Student: The target is a TNT domain-containing protein from Pseudonocardiaceae, possibly just one domain of it, and the binder is a nanobody.

Target sequence: MPNKSSRPARQLPPPAAEVDYAAGLRFPPHDHPESGLIQALGSTRAEAPEPRDGDELAEGYDPLGGENERDWDRRFLVRAGAEDRRAEYAWPPGELFPEGGCDAGEAVVLEPGVVIDRFGTPEGRVFGAEGTPFTQRSLPPEHLDAGYRRYRVLAPLPMWQTISAAWFGQTGGGVRYRSVYPAADLVALGFLEAVA

Starting nanobody: QVQLVESVGGLVQPGDSLRLSCAASGPFSIGSIMAWFRQVPGKEREFVSHIKRGYEPKYADSVEGRFTISRDSAKRTVYLQMNTLAPEDTAAYYCAAIKSRRADGSNPSNVDSWGQGTLVTVSS

A model of the two together, with the target as the first chain:
């Protein structure tokens, strides 16, 4: 059973409670009004570009947002990470910040050619408008080191769009997209192409 | 690049305690790992401890329970509290910064910046 199969996504809804990005996933993937557009269009054997650092998008970034470390941790760190587990963060509560944003969001369809980006592994579903400063993304500091990835949209791509909440001591305010499936799955299905 | 300056070490007796500090200056990458390593003359630098924001500290087996690493981000300083010192703890102690949070902080080849080192001698 290959763990690194390039086959199309299993079309499974992500677990609601298990992934850092799940705070933006209060809707199942197929609840998007245009989710019917998602189908296997093709696959590629091309390797994705290596992730870049995102330092240019983090110019002037203060990870604590002016708070001392203890106060920041009290507000935002639910459980410290360890060698065998990732840190757990207090993501924006869905009741107040749907999809991690200032409102419930708008169902949109991105056109081919649009470039979006993400700080995080390809297993996530949250993207920004290309070039959005890190402070505007409502992400904890470790996501900056998880790799910066850019994707070009190859086919009409349903997204939930909102504006990132002020959170983690940062301003928020960037455009936030939440996709139907993780980035890696959308690449495998032919909807995204990872670009340098 | 990050510059690291360790506090003065010392000569102590077995069973004593000593606290080292390391002040960092210059640009920090967010998520940097701060670490302590030590070196006995004629041997390789060995991992002592590291600390990373949002994560529990990690210790080498030889010091766990006796040494404690901590950090004061406002002062840009990392500390190593060394209790119950023994002659085998005699070494030059080095502060280290590791830019990538994904790097193995216990591997000296992943260190991006080293301090100049400070000598700790525990009399035999």
């Amino acid at each position: 059973m290959p763990n690194k199969s390039s086959r199309p996504a299993r079309q499974l809804p992500p677990p609601a409670a298990e992934v850092d990005y799940a705070a933006g996933l209060r809707f199942p993937p197929h609840d998007h009004p245009e989710s019917g557009l998602i189908q296997a269009l093709g696959s590629t054997r091309a390797e994705a570009p290596e992730p870049r650092d995102g330092d240019e998008l983090a110019e002037g970034y203060d990870p604590l947002g002016g708070e001392n470390e203890r106060d920041w941790d009290r507000r935002f760190l639910v459980r410290a990470g360890a060698e065998d587990r990732r840190a757990e963060y207090a993501w924006p509560p869905g009741e107040l910040f749907p999809e991690g944003g200032c409102d419930a969001g708008e169902a949109v369809v991105l056109e081919p050619g649009v470039v979006i980006d993400r700080f995080g592994t390809p297993e996530g579903r949250v993207f920004g408008a290309e070039g959005t400063p890190f402070t505007q993304r409502s992400l904890p500091p470790e996501h900056l080191d998880a790799g910066y990835r850019r994707y070009r949209v190859l086919a009409p791509l349903p997204m939930w769009q909102t504006i990132s909440a002020a959170w983690f001591g940062q301003t928020g305010g960037g455009v936030r997209y939440r996709s139907v499936y993780p980035a890696a799955d959308l690449v495998a299905l032919g909807f995204l192409e990872a670009v340098a | 690049q990050v510059q690291l300056v360790e506090s003065v070490g010392g000569l102590v007796q077995p069973g004593d305690s000593l606290r080292l500090s390391c002040a960092a200056s210059g640009p920090f990458s967010i998520g940097s790992i701060m670490a302590w390593f030590r070196q006995v003359p004629g041997k390789e630098r060995e991992f002592v401890s590291h600390i990373k924001r949002g994560y529990e500290p990690k210790y080498a087996d030889s010091v766990e329970g006796r040494f404690t690493i901590s950090r004061d981000s406002a002062k840009r300083t990392v500390y190593l509290q060394m209790n119950t010192l023994a002659p085998e703890d005699t070494a030059a102690y080095y502060c280290a910064a590791i830019k990538s949070r994904r790097a193995d902080g216990s591997n000296p080849s992943n260190v991006d910046s080293w301090g100049q080192g400070t000598l700790v001698t525990v009399s035999s």

What is the site like?

Tutor: It combines helices and loops, with acidic residues such as Glu69, Glu142 and Asp145, nonpolar Pro63, Leu64 and Trp72, and a loop from Ala80 to Ala87. Numbering is sequential along each chain, without an antibody scheme. All structures and binding effects here are computed from models, not measured.

Student: The first step mutates the binder's CDR2: tyrosine 55 to glycine and glutamate 56 to proline. What happens?

Tutor: The pair is predicted to diminish binding sharply. Tyr55 originally lies against the target's Gly81, Ala82, Arg86 and Ala87, hydrogen bonding to Glu142 and the Ala87 backbone. Glu56 forms a salt bridge with target Arg85 and a backbone hydrogen bond with Gly81. Glycine lacks a side chain, proline lacks a backbone NH, and the variant has no reliable placement.

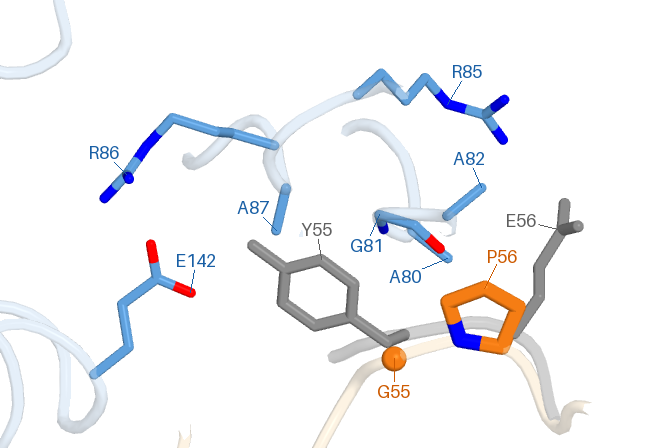
Tyrosine 55 to glycine and glutamate 56 to proline, overlaid on the earlier pose near Gly81, Arg85 and Glu142, with old side chains gray, new ones orange and target residues blue. Dashes in these pictures mark polar contacts in a single prediction; the text counts only contacts that most of the models share.

Student: What about isoleucine 30 to valine in CDR1, with tyrosine 55 to isoleucine?

Tutor: That is a far poorer predicted binder, with no dependable pose. Ile30 has no steady target contact to lose, so suspicion falls on position 55, where isoleucine offers neither ring nor hydroxyl.

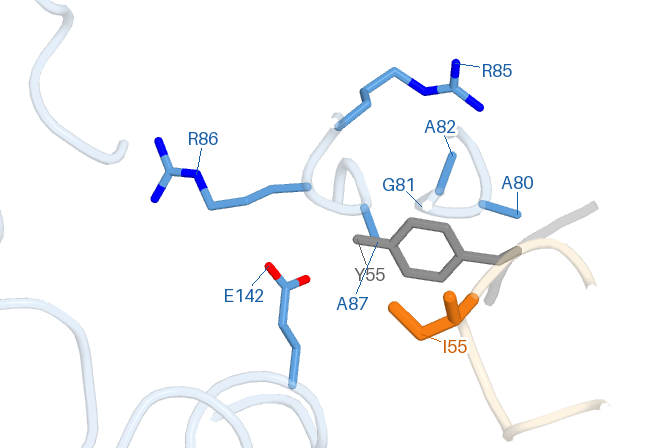
Tyrosine 55 to isoleucine, near target Ala82, Ala87 and Glu142.

Student: And arginine 53 to methionine in CDR2, with arginine 102 to leucine in CDR3?

Tutor: This step is predicted to boost binding and becomes the best design so far. Met53 trades salt bridges with the target's Glu69 and Asp73 for packing against Pro63, Leu64, Trp72 and Pro141. Leu102 gives up a hydrogen bond to the target's Asp145 backbone and rests against Asp145 and Ala146. Binder Ile30 now reaches Leu64, and binder Arg101 gains a backbone hydrogen bond to Asp145. Burying nonpolar surface plausibly outweighs the lost polar contacts, though the mutations share the credit.

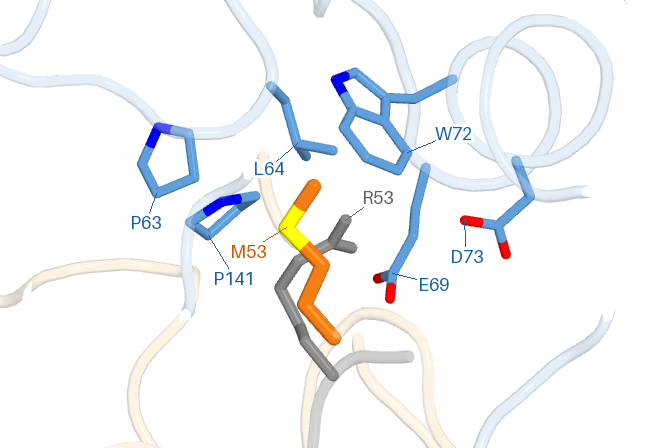
Arginine 53 to methionine, among target Pro63, Leu64, Glu69, Trp72 and Pro141.

Student: Keeping those, how do tyrosine 55 to isoleucine and glutamate 56 to aspartate fare?

Tutor: They are computed to be very unfavorable, and the pose becomes uncertain. Aspartate keeps the charge but may fall short of target Arg85, while isoleucine cannot supply tyrosine's side-chain hydrogen bonds.

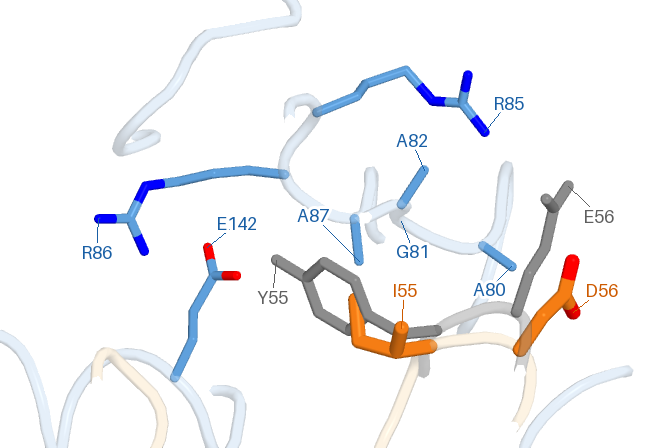
Tyrosine 55 to isoleucine and glutamate 56 to aspartate, near target Arg85 and Glu142.

Student: Suppose it is tyrosine 55 to valine and glutamate 56 to isoleucine?

Tutor: The combination is predicted to destabilize the complex severely, leaving no trustworthy arrangement. Both replacements are nonpolar, so neither could pair with the target's Glu142 or Arg85 as the originals do.

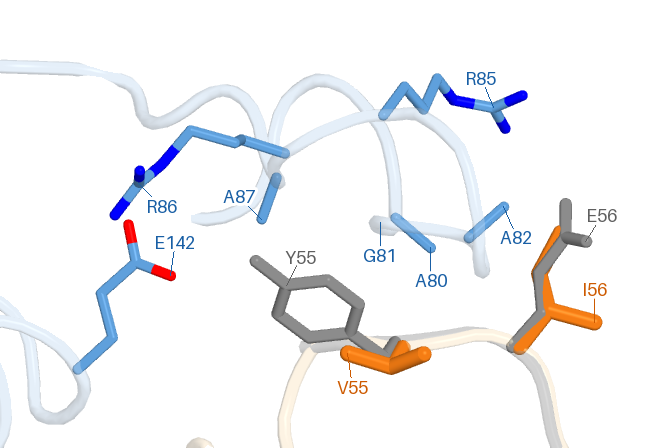
Tyrosine 55 to valine and glutamate 56 to isoleucine, near target Ala82, Arg85 and Glu142.

Student: What of serine 100 to asparagine and arginine 101 to glutamine, in CDR3?

Tutor: Together they are predicted to be helpful, giving a new best design so far. Ser100 only grazes the target's Asp145, whereas Asn100 sits against it. Gln101 replaces arginine's salt bridge to Asp145 with a hydrogen bond, keeps the backbone bond, and adds one to the target's Pro141 backbone. Binder Leu102 also gains contact with Glu142. Compact amides may fit this helical surface better than a long, charged arm.

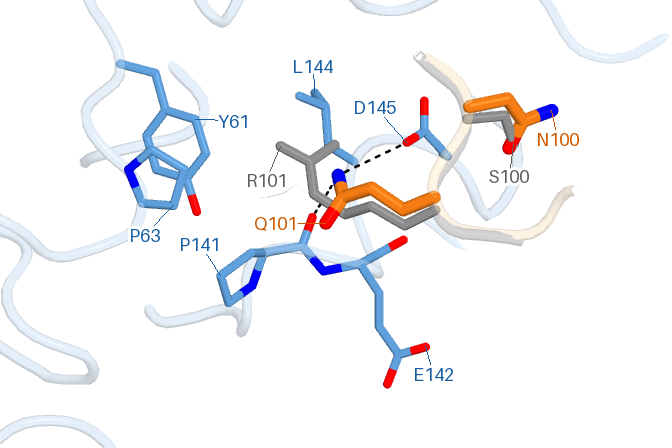
Serine 100 to asparagine and arginine 101 to glutamine, beside target Pro141, Glu142 and Asp145.

Student: From that design, what do tyrosine 55 to aspartate and asparagine 100 to threonine do?

Tutor: They are predicted to be very harmful, with no credible pose. By now Tyr55 also packs against target Glu142 and hydrogen bonds to Arg86. Aspartate could be repelled by Glu142, and threonine may lose asparagine's fit against Asp145.

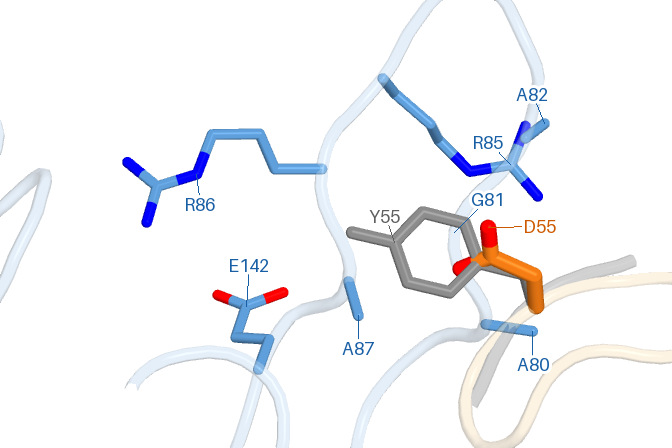
Tyrosine 55 to aspartate, near target Arg86 and Glu142.

Student: And tyrosine 55 to phenylalanine with leucine 102 to isoleucine?

Tutor: Although conservative, these make a much poorer predicted binder that cannot be placed reliably. Phenylalanine lacks only the hydroxyl, suggesting that tyrosine's hydrogen bonds matter. But isoleucine's different branching could also disturb packing on the target's Glu142, Asp145 and Ala146.

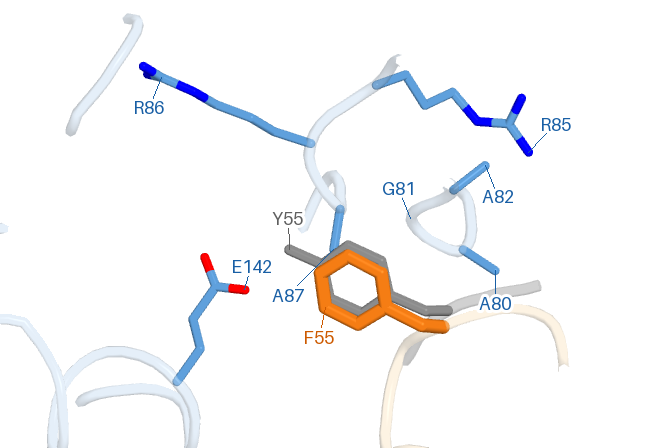
Tyrosine 55 to phenylalanine, near target Arg86, Ala87 and Glu142.

Student: How about methionine 53 to isoleucine with glutamine 101 to arginine?

Tutor: Binding is predicted to diminish greatly. Ile53 retains the target's Pro63, Leu64 and Trp72 but misses Pro141, perhaps because it is shorter. Arg101 lacks glutamine's hydrogen bonds to the Pro141 backbone and Asp145 side chain. Binder Ile30, Asn100 and Leu102 each lose some packing too.

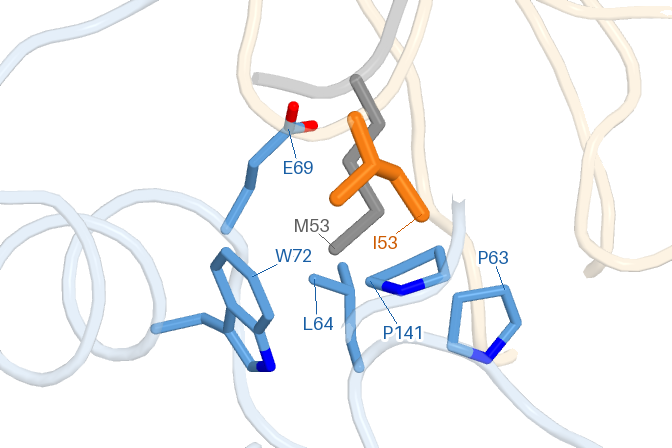
Methionine 53 to isoleucine, among target Pro63, Leu64, Trp72 and Pro141.

Student: What about glutamine 101 to arginine with leucine 102 to arginine?

Tutor: This is computed to be strongly unfavorable. Arg101 forms a salt bridge with target Asp145 but loses the bond to Pro141's backbone. Both positions lose Glu142, and binder Asn100 leaves Asp145. Close fit seems to matter more here than opposite charge.

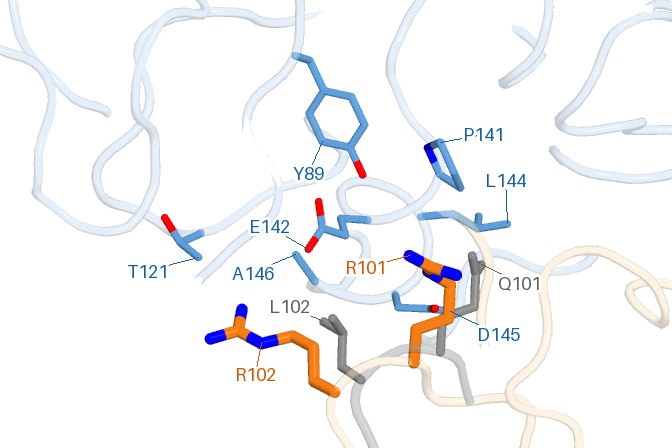
Glutamine 101 to arginine and leucine 102 to arginine, beside target Pro141, Glu142, Asp145 and Ala146.

Student: And tyrosine 55 to serine with leucine 102 to serine?

Tutor: These are predicted to destabilize the complex badly, and no convincing pose emerges. Serine's hydroxyl probably cannot reach tyrosine's partners, and at 102 it offers little surface for the target's Asp145 and Ala146.

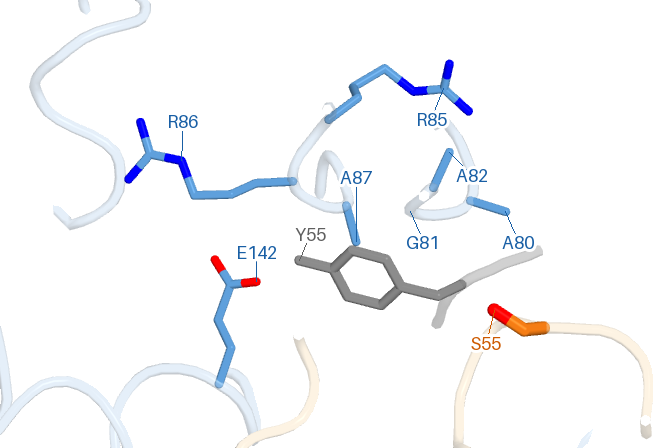
Tyrosine 55 to serine, near target Arg86, Ala87 and Glu142.

Student: What follows from isoleucine 30 to leucine and tyrosine 55 to aspartate?

Tutor: A far poorer predicted binder, its position unresolved. Ile30 now leans on the target's Pro63 and Leu64, which leucine might also manage, so losing the tyrosine is the likelier cause.

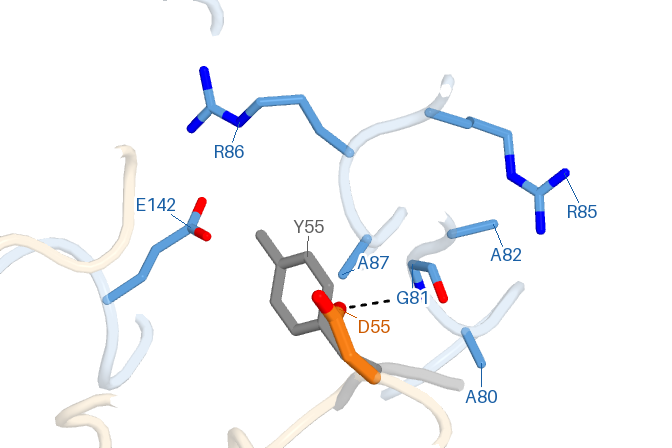
Tyrosine 55 to aspartate, near target Gly81, Ala87 and Glu142.

Student: How does methionine 53 to isoleucine fare with leucine 102 to arginine?

Tutor: The pairing is predicted to be highly harmful. Ile53 again misses target Pro141. Arg102 keeps only Ala146 of leucine's partners and approaches the target's Arg86, where like charges may repel. Binder Ile30 loses Leu64, and Gln101 loses a hydrogen bond to Asp145.

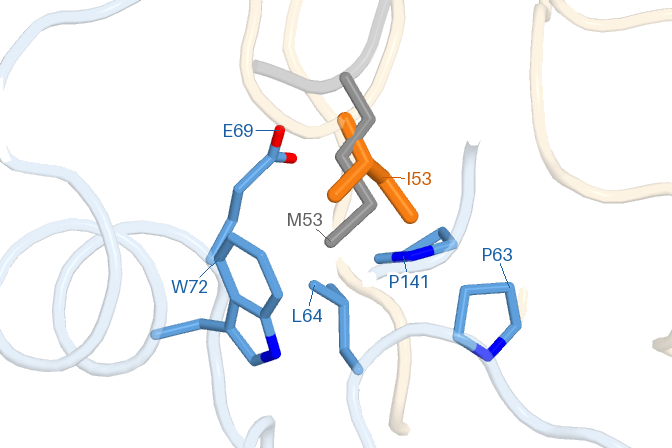
Methionine 53 to isoleucine, near target Leu64, Trp72 and Pro141.

Student: What about tyrosine 55 to glutamine with lysine 99 to arginine in CDR3?

Tutor: They are predicted to diminish binding steeply, with no well-defined pose. Arginine could in principle preserve Lys99's salt bridge to the target's Asp55. Glutamine can hydrogen bond, but presumably cannot replace the ring's packing.

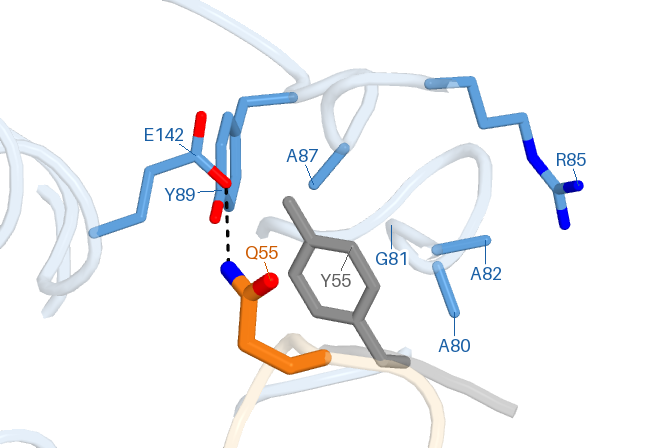
Tyrosine 55 to glutamine, near target Ala82, Ala87 and Glu142.

Student: And glycine 54 to glutamate with tyrosine 55 to glutamine?

Tutor: That is computed to be very unfavorable, and the placement is unreliable. Gly54 normally hydrogen bonds backbone to backbone with target Gly81. A side chain might crowd that spot, but the missing tyrosine could be explanation enough.

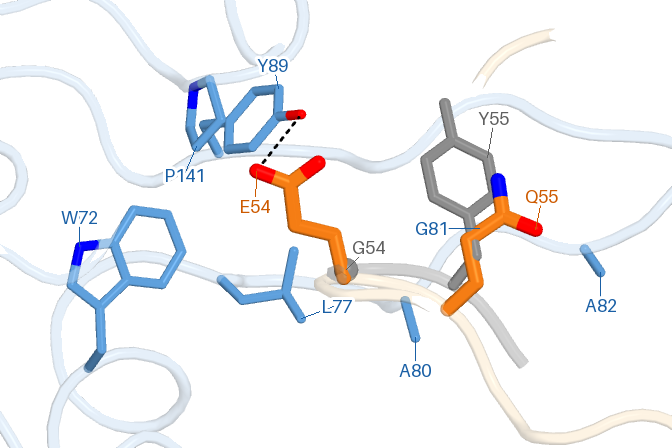
Glycine 54 to glutamate and tyrosine 55 to glutamine, near target Trp72, Leu77 and Gly81.

Student: What happens with glutamate 56 to tryptophan and asparagine 100 to arginine?

Tutor: This step is predicted to be harmful, though less drastically. Trp56 keeps the backbone bond to target Gly81 and touches Ala80, but loses the Arg85 salt bridge. Arg100 only brushes Asp145. Added packing, including binder Lys58 against target Glu83, apparently fails to compensate.

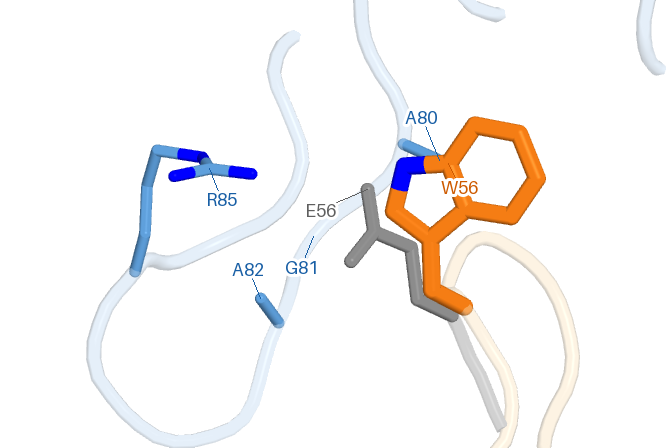
Glutamate 56 to tryptophan, beside target Ala80, Gly81 and Arg85.

Student: And glycine 54 to lysine with lysine 58 to arginine, both in CDR2?

Tutor: The complex is predicted to be greatly destabilized. Lys54 keeps the bond to target Gly81, adds salt bridges with Glu69 and Asp73, and packs against Trp72 and Leu77. Arg58 preserves the Glu83 salt bridge and adds packing. Binder Met53 loses Trp72, suggesting displacement by the lysine, but the contacts do not fully explain so large a drop.

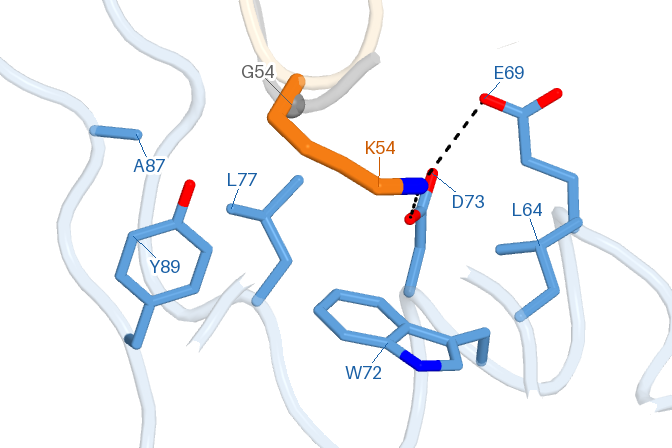
Glycine 54 to lysine, among target Glu69, Trp72, Asp73 and Leu77.

Student: Which design is best overall?

Tutor: The one carrying Met53, Asn100, Gln101 and Leu102. It is a far better predicted binder than the start, with a confidently modelled interface.

Final sequence: QVQLVESVGGLVQPGDSLRLSCAASGPFSIGSIMAWFRQVPGKEREFVSHIKMGYEPKYADSVEGRFTISRDSAKRTVYLQMNTLAPEDTAAYYCAAIKNQLADGSNPSNVDSWGQGTLVTVSS

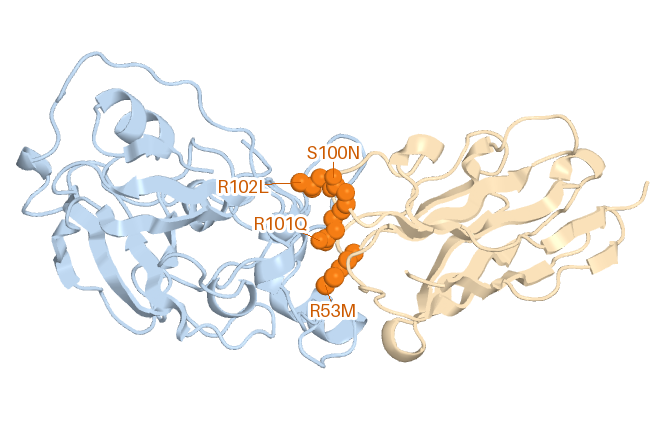
The final complex, with the target pale blue, the binder pale orange and side chains that differ from the start as orange spheres.

Student: So what does this target want from a binder?

Tutor: The predictions favor tyrosine at binder position 55, with a ring against the target's loop and a hydroxyl for hydrogen bonding. Every variant replacing it loses a reliable pose, although each carries another mutation too. They favor a long, flexible nonpolar side chain at 53, supported by Ile30, over the patch around the target's Leu64 and Trp72, with glycine at 54. In CDR3, they prefer amides at 100 and 101 and leucine at 102, fitted around the target's Glu142 and Asp145.

The best design also keeps salt bridges from binder Glu56, Lys58, Arg71 and Lys99 to target Arg85, Glu83, Glu69 and Asp55, respectively, and a hydrogen bond from Ser73 to Glu69. The predictions argue against isoleucine at 53 and against arginine or lysine at 53, 54 or 100 to 102 merely because acidic residues lie nearby.